# Designing a minibinder for a pyridoxamine 5'-phosphate oxidase family protein

The target, a pyridoxamine 5'-phosphate oxidase family protein from Actinomycetes: MTDTITSSAPTAVHRATARALTDCMREFLAAHQHLVLATTNPDGTVHAVPYLYTFDGTGFLVATTSAGRTGRNIAAHPNATVTVDDRQAVGWVSGTGPARLVRGPQARALNERIYRTWMTEEGVAVVGRALAEVEDITIVVTPVRWRAWDMASTVVPYLVQAGIPMDQPGRWFR

The starting binder, 66 residues long: SFKEVVKKLLEEGPPEQNKLVLAAAFVLFTLIYDIDDPEEKRKLSESHEKTHEEYGEQKRKEALSS

Co-folded model of the target and the binder:
């Protein structure tokens, strides 16, 4: 009847609980432009690089070139983790799963769409001129495991219930 | 250094040009720094620098003709 609150309520509030992608997570991903992409080096250490991305409802699309270590890491070990975080709202979404590379003219088109999420058409053209002689690659990460957390939906309601004033957020954070 | 050139352009340019310079710098430097091979890294670095020079020249020409 009421034993659920005693057994796991505070832990469940503070943990990422999403096994699947939710609408809140989709909205979060649509509102952001950068992720950190983690791949595996040949020696087993982690290689992590920030990138622009788009999310197409199933996978993360990340713009890069064939000359980079990140693309070579995925070619050798086709699994990756991405994390999108928001330092202002204090929240994040992370996904882990298979990774693959798209090459050729399709990759150029995908990469320009990714750049447009953050840049004007003039900016996309400037970047395109700089990249004219390199091979574009689009990285596609399709998560099979998701994690997400945000302060506003997990911790803030608990603090309000405990009587902590939320009109002064600086009392808790610098 | 290129970092110092970008800083000077941001100080001297109009706000919309500054956004373009910053966005292009993030994209291109991130790609450049992920390259292990020194020759390929140098090639993309030179292409980036040339593109910025050409963009600046084009904007000066547009300003003079207005």
């Amino acid at each position: 009847m009421t034993d659920t609150i005693t057994s796991s309520a505070p832990t469940a509030v503070h943990r990422a609980t999403a096994r699947a992608l939710t609408d809140c997570m989709r909205e979060f991903l649509a509102a952001h432009q950068h992720l950190v992409l983690a791949t595996t080096n040949p020696d087993g250490t982690v290689h992590a690089v920030p990138y622009l991305y788009t999310f197409d409802g199933t996978g993360f699309l990340v713009a890069t070139t064939s000359a980079g270590r990140t693309g070579r890491n995925i070619a050798a070990h086709p699994n990756a983790t991405v994390t999108v975080d928001d330092r202002q709202a204090v929240g994040w979404v992370s996904g882990t799963g298979p990774a693959r590379l798209v090459r050729g003219p399709q990759a150029r088109a995908l990469n320009e769409r990714i750049y447009r999420t953050w840049m004007t058409e003039e900016g996309v053209a400037v970047v395109g001129r700089a990249l004219a002689e390199v091979e574009d690659i689009t990285i596609v990460v399709t998560p099979v495991r998701w994690r997400a957390w945000d302060m506003a939906s997990t911790v803030v309601p608990y603090l309000v219930q405990a009587g902590i004033p939320m009109d002064q957020p600086g009392r808790w954070f610098r | 250094s290129f970092k110092e050139v970008v800083k000077k352009l941001l100080e001297e340019g109009p706000p919309e040009q500054n956004k373009l310079v910053l966005a292009a710098a993030f994209v291109l430097f991130t790609l450049i720094y992920d390259i292990d091979d020194p020759e390929e890294k140098r090639k993309l670095s030179e292409s980036h620098e040339k593109t910025h020079e050409e963009y600046g020249e084009q904007k000066r020409k547009e300003a003079l003709s207005s």

The site on the target has a largely nonpolar helical face that includes Y115, W118, V126, V127, A130 and L131, with acidic E122 at its edge. A more polar region includes strand residues H47, Y51, T64 and T65, loop residues A67 and G68, and helical R69, T70 and R72. The binder meets the site with helix 2, helix 3 and the loop between them.

All structures and binding changes here come from computation, and no measurement has confirmed them. Each variant is compared with the reference, the best design up to that point. Changes always refer to binder residues.

## K3F

What happens when K3, in helix 1, becomes phenylalanine?

Result: The calculation finds essentially no difference, and the starting design stays the reference. Neither side chain keeps a stable contact with the target, so the aromatic ring probably has nothing there to lie against.

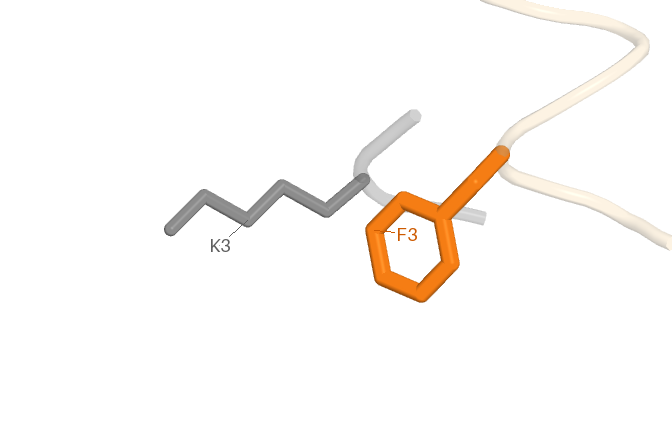
K3F, with the old binder laid onto the new pose, the old side chain gray and the new one orange; target residues, blue in the close-ups, are too distant to be drawn here. Dashes in these pictures mark polar contacts in a single prediction; a bond that most other predictions lack is treated as absent in the text.

## Y55V

How does valine fare in place of Y55 in helix 3?

Result: Y55V is strongly disfavored by the calculation and is dropped. The tyrosine hydrogen-bonds to target E122 and rests against E122 and V126, whereas the variant cannot be placed reliably on the target. Valine lacks both the ring's reach and its hydroxyl, and either loss could matter.

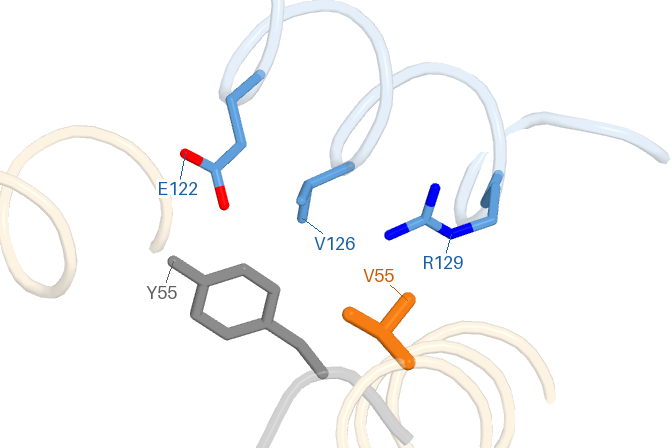
Y55V, with the variant laid onto the earlier design's pose, near target E122, V126 and R129.

## E40R

What does reversing the charge at position 40 in helix 3 do?

Result: E40R is expected to hurt badly and is not kept. The glutamate only grazes target A67, yet with arginine no dependable binding arrangement emerges. So faint a contact does not explain the loss, though added positive charge may suit the arginine-bearing end of the site poorly.

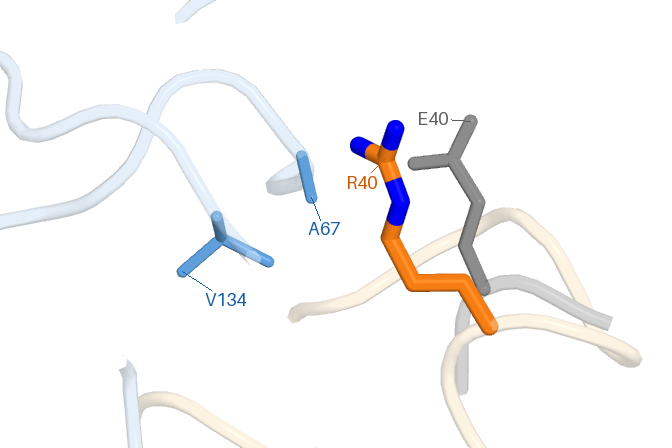
E40R beside target A67 and V134.

## L20V

What follows from shortening L20 in helix 2 to valine?

Result: The calculation favors L20V, which becomes the reference. Leucine lies against target E122, G123 and V126, while valine keeps only E122. The gain comes despite reduced contact, perhaps because a compact side chain lets the helices settle together more easily.

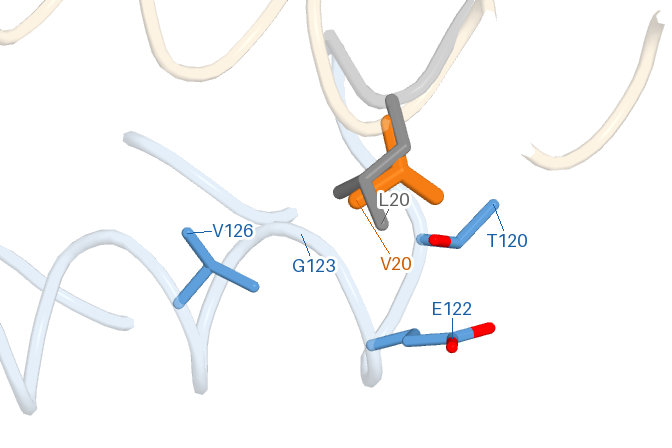
L20V with target T120, E122, G123 and V126.

## L31A

What is the effect of trimming L31 in helix 2 to alanine?

Result: This change is expected to hurt, so leucine stays. It nestles against target T64, T65 and L131, while alanine only brushes T65. Lost nonpolar contact is a plausible cost in this design.

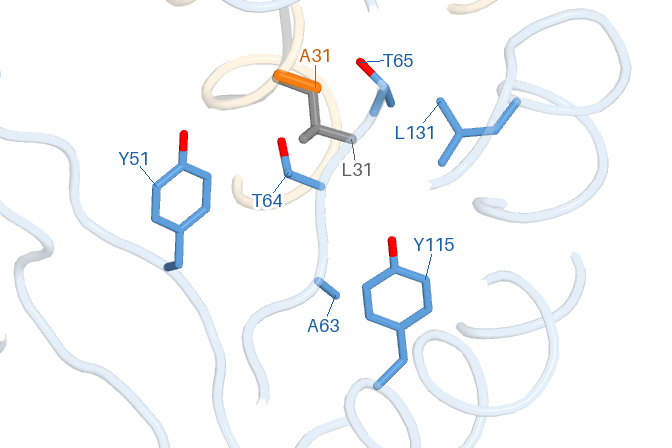
L31A among target Y51, A63, T64, T65, Y115 and L131.

## V20M

How does methionine compare with valine at position 20?

Result: V20M is disfavored by the calculation, and valine is retained. Methionine reaches target G123 and V126 but gives up the contact with E122. Both longer residues, leucine and methionine, touch G123 and V126 and trail valine, which suggests that this spot suits a short side chain.

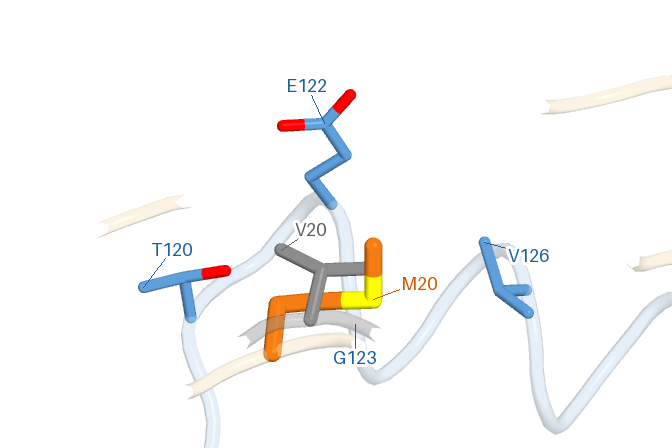
V20M with target T120, E122, G123 and V126.

## L28F

What happens when L28 in helix 2 is enlarged to phenylalanine?

Result: The variant is disfavored by the calculation and set aside. Leucine fits against target V127, A130 and L131, but phenylalanine holds no lasting contact with the target. Both are hydrophobic, so the rigid ring's size or shape is the likely difficulty.

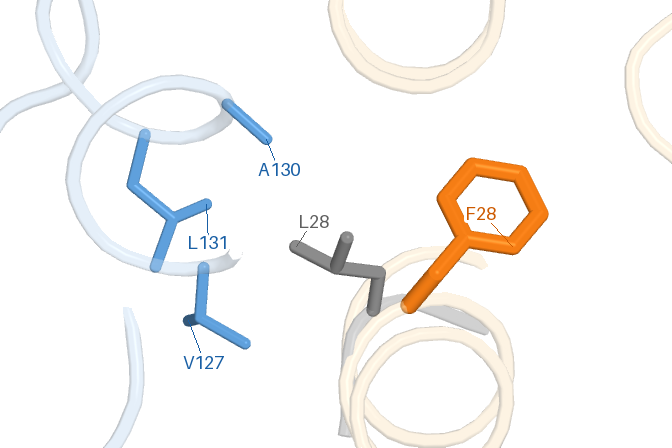
L28F near target V127, A130 and L131.

## H52F

What comes of exchanging H52 in helix 3 for phenylalanine?

Result: H52F is expected to help and joins L20V in the reference. Histidine scarcely reaches target V126, whereas phenylalanine sits against it, and binder H48 now also meets target A130. A nonpolar ring is probably a better partner for valine than the polar imidazole is.

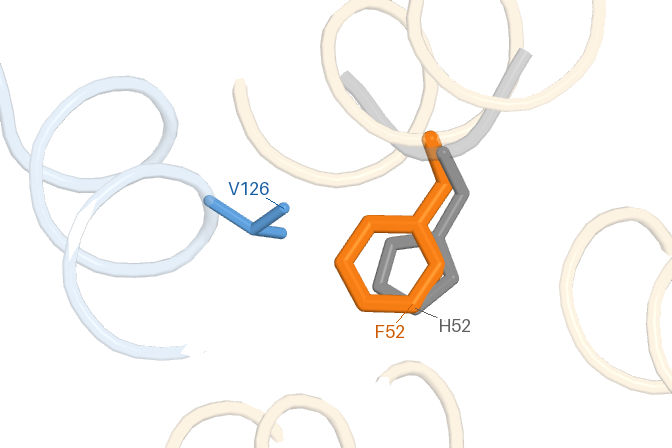
H52F beside target V126.

## D34A

How does the binder respond when D34, at the end of helix 2, becomes alanine?

Result: The calculation strongly disfavors D34A, and it is discarded. The aspartate hydrogen-bonds to target H47, Y51 and T70 and to the backbone of R69 and T70. It also lies against G68 and R69, and its own backbone bonds to that of R69. With alanine, the model finds no convincing placement, suggesting that the carboxylate's network anchors the binder.

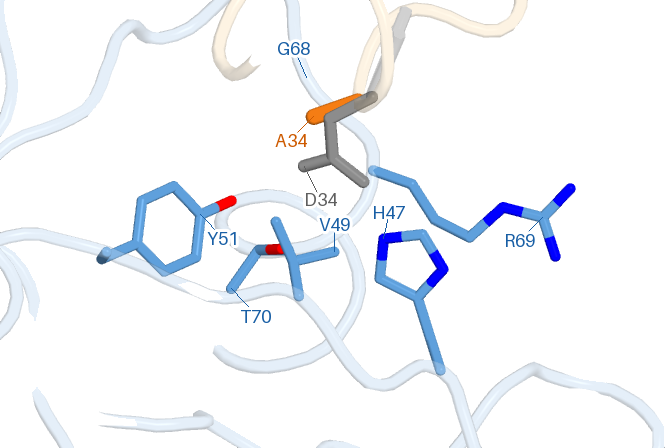
D34A among target H47, V49, Y51, G68, R69 and T70.

## H48S

What does serine do in place of H48 in helix 3?

Result: H48S is expected to help greatly and is carried forward with L20V/H52F. Histidine presses on target A130, while serine hardly touches it. The contacts alone do not account for the gain, although a smaller residue may relieve crowding between the helices.

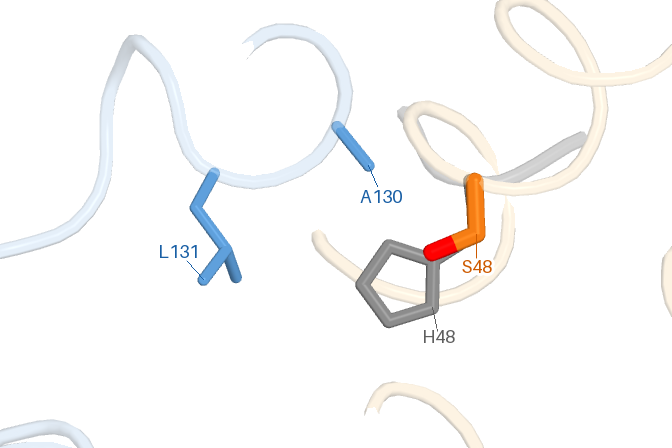
H48S near target A130 and L131.

## D34W

How does tryptophan fare at position 34?

Result: D34W is expected to hurt severely, so aspartate remains. The ring leans on target H47 and V49, and the backbone hydrogen bond to R69 survives, but the side-chain hydrogen bonds vanish. Binder T30 also loses contact with target Y51. Together with D34A, this suggests that neither a small nor a bulky nonpolar residue can stand in for the carboxylate.

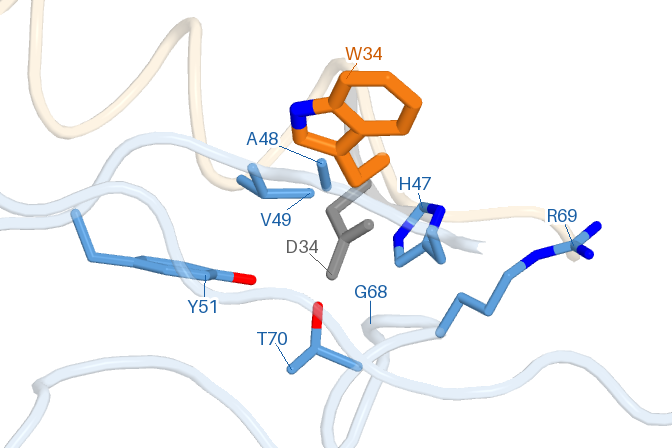
D34W among target H47, A48, V49, Y51, G68, R69 and T70.

## F52K

What happens when F52 becomes lysine?

Result: F52K is heavily disfavored by the calculation and is not adopted. Lysine only skims target V126, which phenylalanine covers. New contacts from binder V27 to target W118 and binder L28 to target V127 do not compensate. As with histidine, a polar side chain seems a poor match for V126.

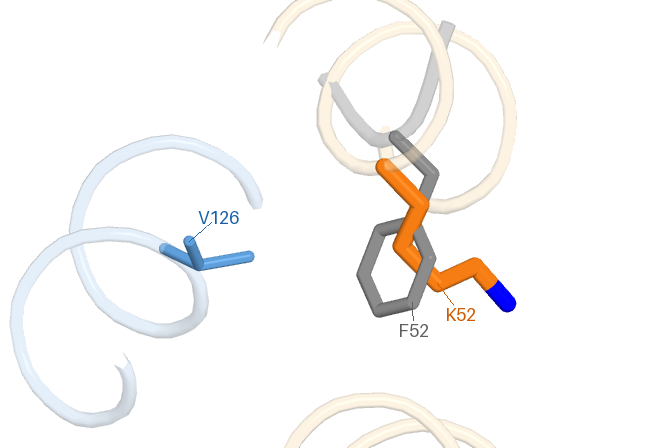
F52K beside target V126.

## L31A in the L20V/H48S/H52F design

What does alanine at position 31 do in this background?

Result: The predicted effect is about neutral, and the reference keeps leucine. Contact with target T64, T65 and L131 again shrinks to a light touch on T65, but binder F26 now meets target P50. That contact, or the changes at 48 and 52, may offset the loss seen earlier, so the value of L31 appears to depend on context.

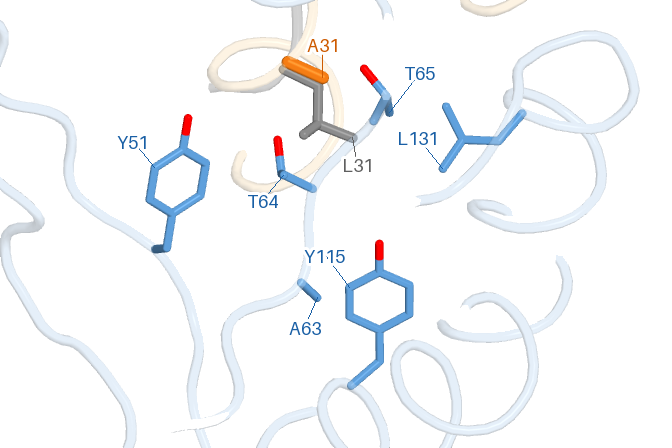
L31A in the L20V/H48S/H52F background, among target Y51, A63, T64, T65, Y115 and L131.

## D36E

What is the effect of lengthening D36, in the loop after helix 2, to glutamate?

Result: The calculation rates the two about equally, leaving the reference unchanged. Aspartate forms salt bridges with target R69 and R72. Glutamate still lies against R69 and pairs with its charge, so the bridge to R72 seems dispensable here.

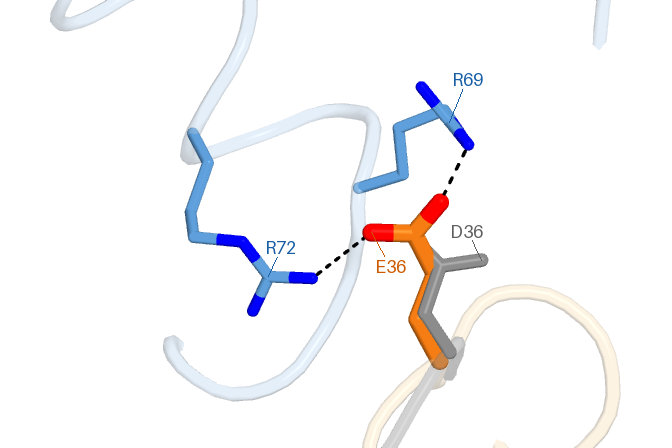
D36E with target R69 and R72.

## V27T

How does threonine compare with V27 in helix 2?

Result: V27T is expected neither to help nor to hurt appreciably, and valine stays. Both residues sit against target Y115 and V127. Threonine has nearly the same branched shape, which probably preserves the fit despite its hydroxyl.

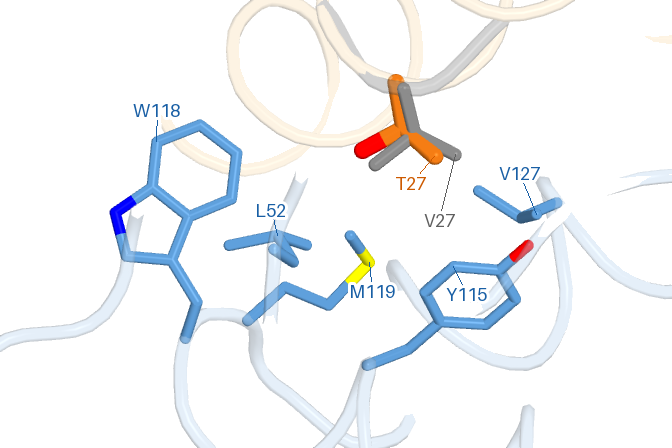
V27T among target L52, Y115, W118, M119 and V127.

## K59E

What does a charge reversal at K59 in helix 3 do?

Result: K59E is expected to hurt and is left out. Lysine makes a salt bridge with target E122, while glutamate puts a negative charge close to it. Trading attraction for repulsion is the likely cause.

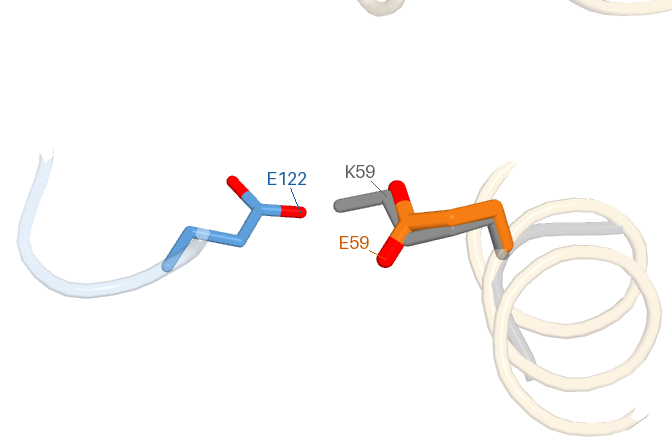
K59E beside target E122.

## The final design

The best design overall is L20V/H48S/H52F, which the calculation strongly favors over the start and models with a confident interface.

Its sequence: SFKEVVKKLLEEGPPEQNKVVLAAAFVLFTLIYDIDDPEEKRKLSESSEKTFEEYGEQKRKEALSS

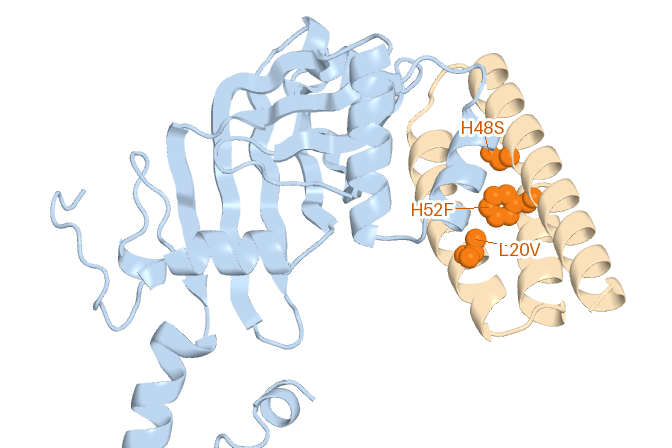
The final complex, with the target pale blue, the binder pale orange and the side chains that differ from the start shown as orange spheres.

## What this target wants from a binder

The predictions favor a binder with polar anchors on either side of a closely fitted nonpolar patch. On one side, aspartate at binder position 34 bonds to target H47, Y51, R69 and T70, and either acidic residue at 36 pairs with R69. On the other, binder Y55 and K59 meet target E122 with a hydrogen bond and a positive charge.

Between them, the calculation prefers leucine at binder position 28 against target A130 and L131, and phenylalanine at 52 against target V126. Valine and threonine both serve at 27, while leucine at 31 matters in one background and little in another. Small residues are favored at 20 (valine) and 48 (serine), even though they touch less of the target.

The changes predicted to be most costly are alanine or tryptophan at 34, valine at 55, lysine at 52 and arginine at 40. The predictions also advise against phenylalanine at 28, longer side chains at 20 and a negative charge at 59.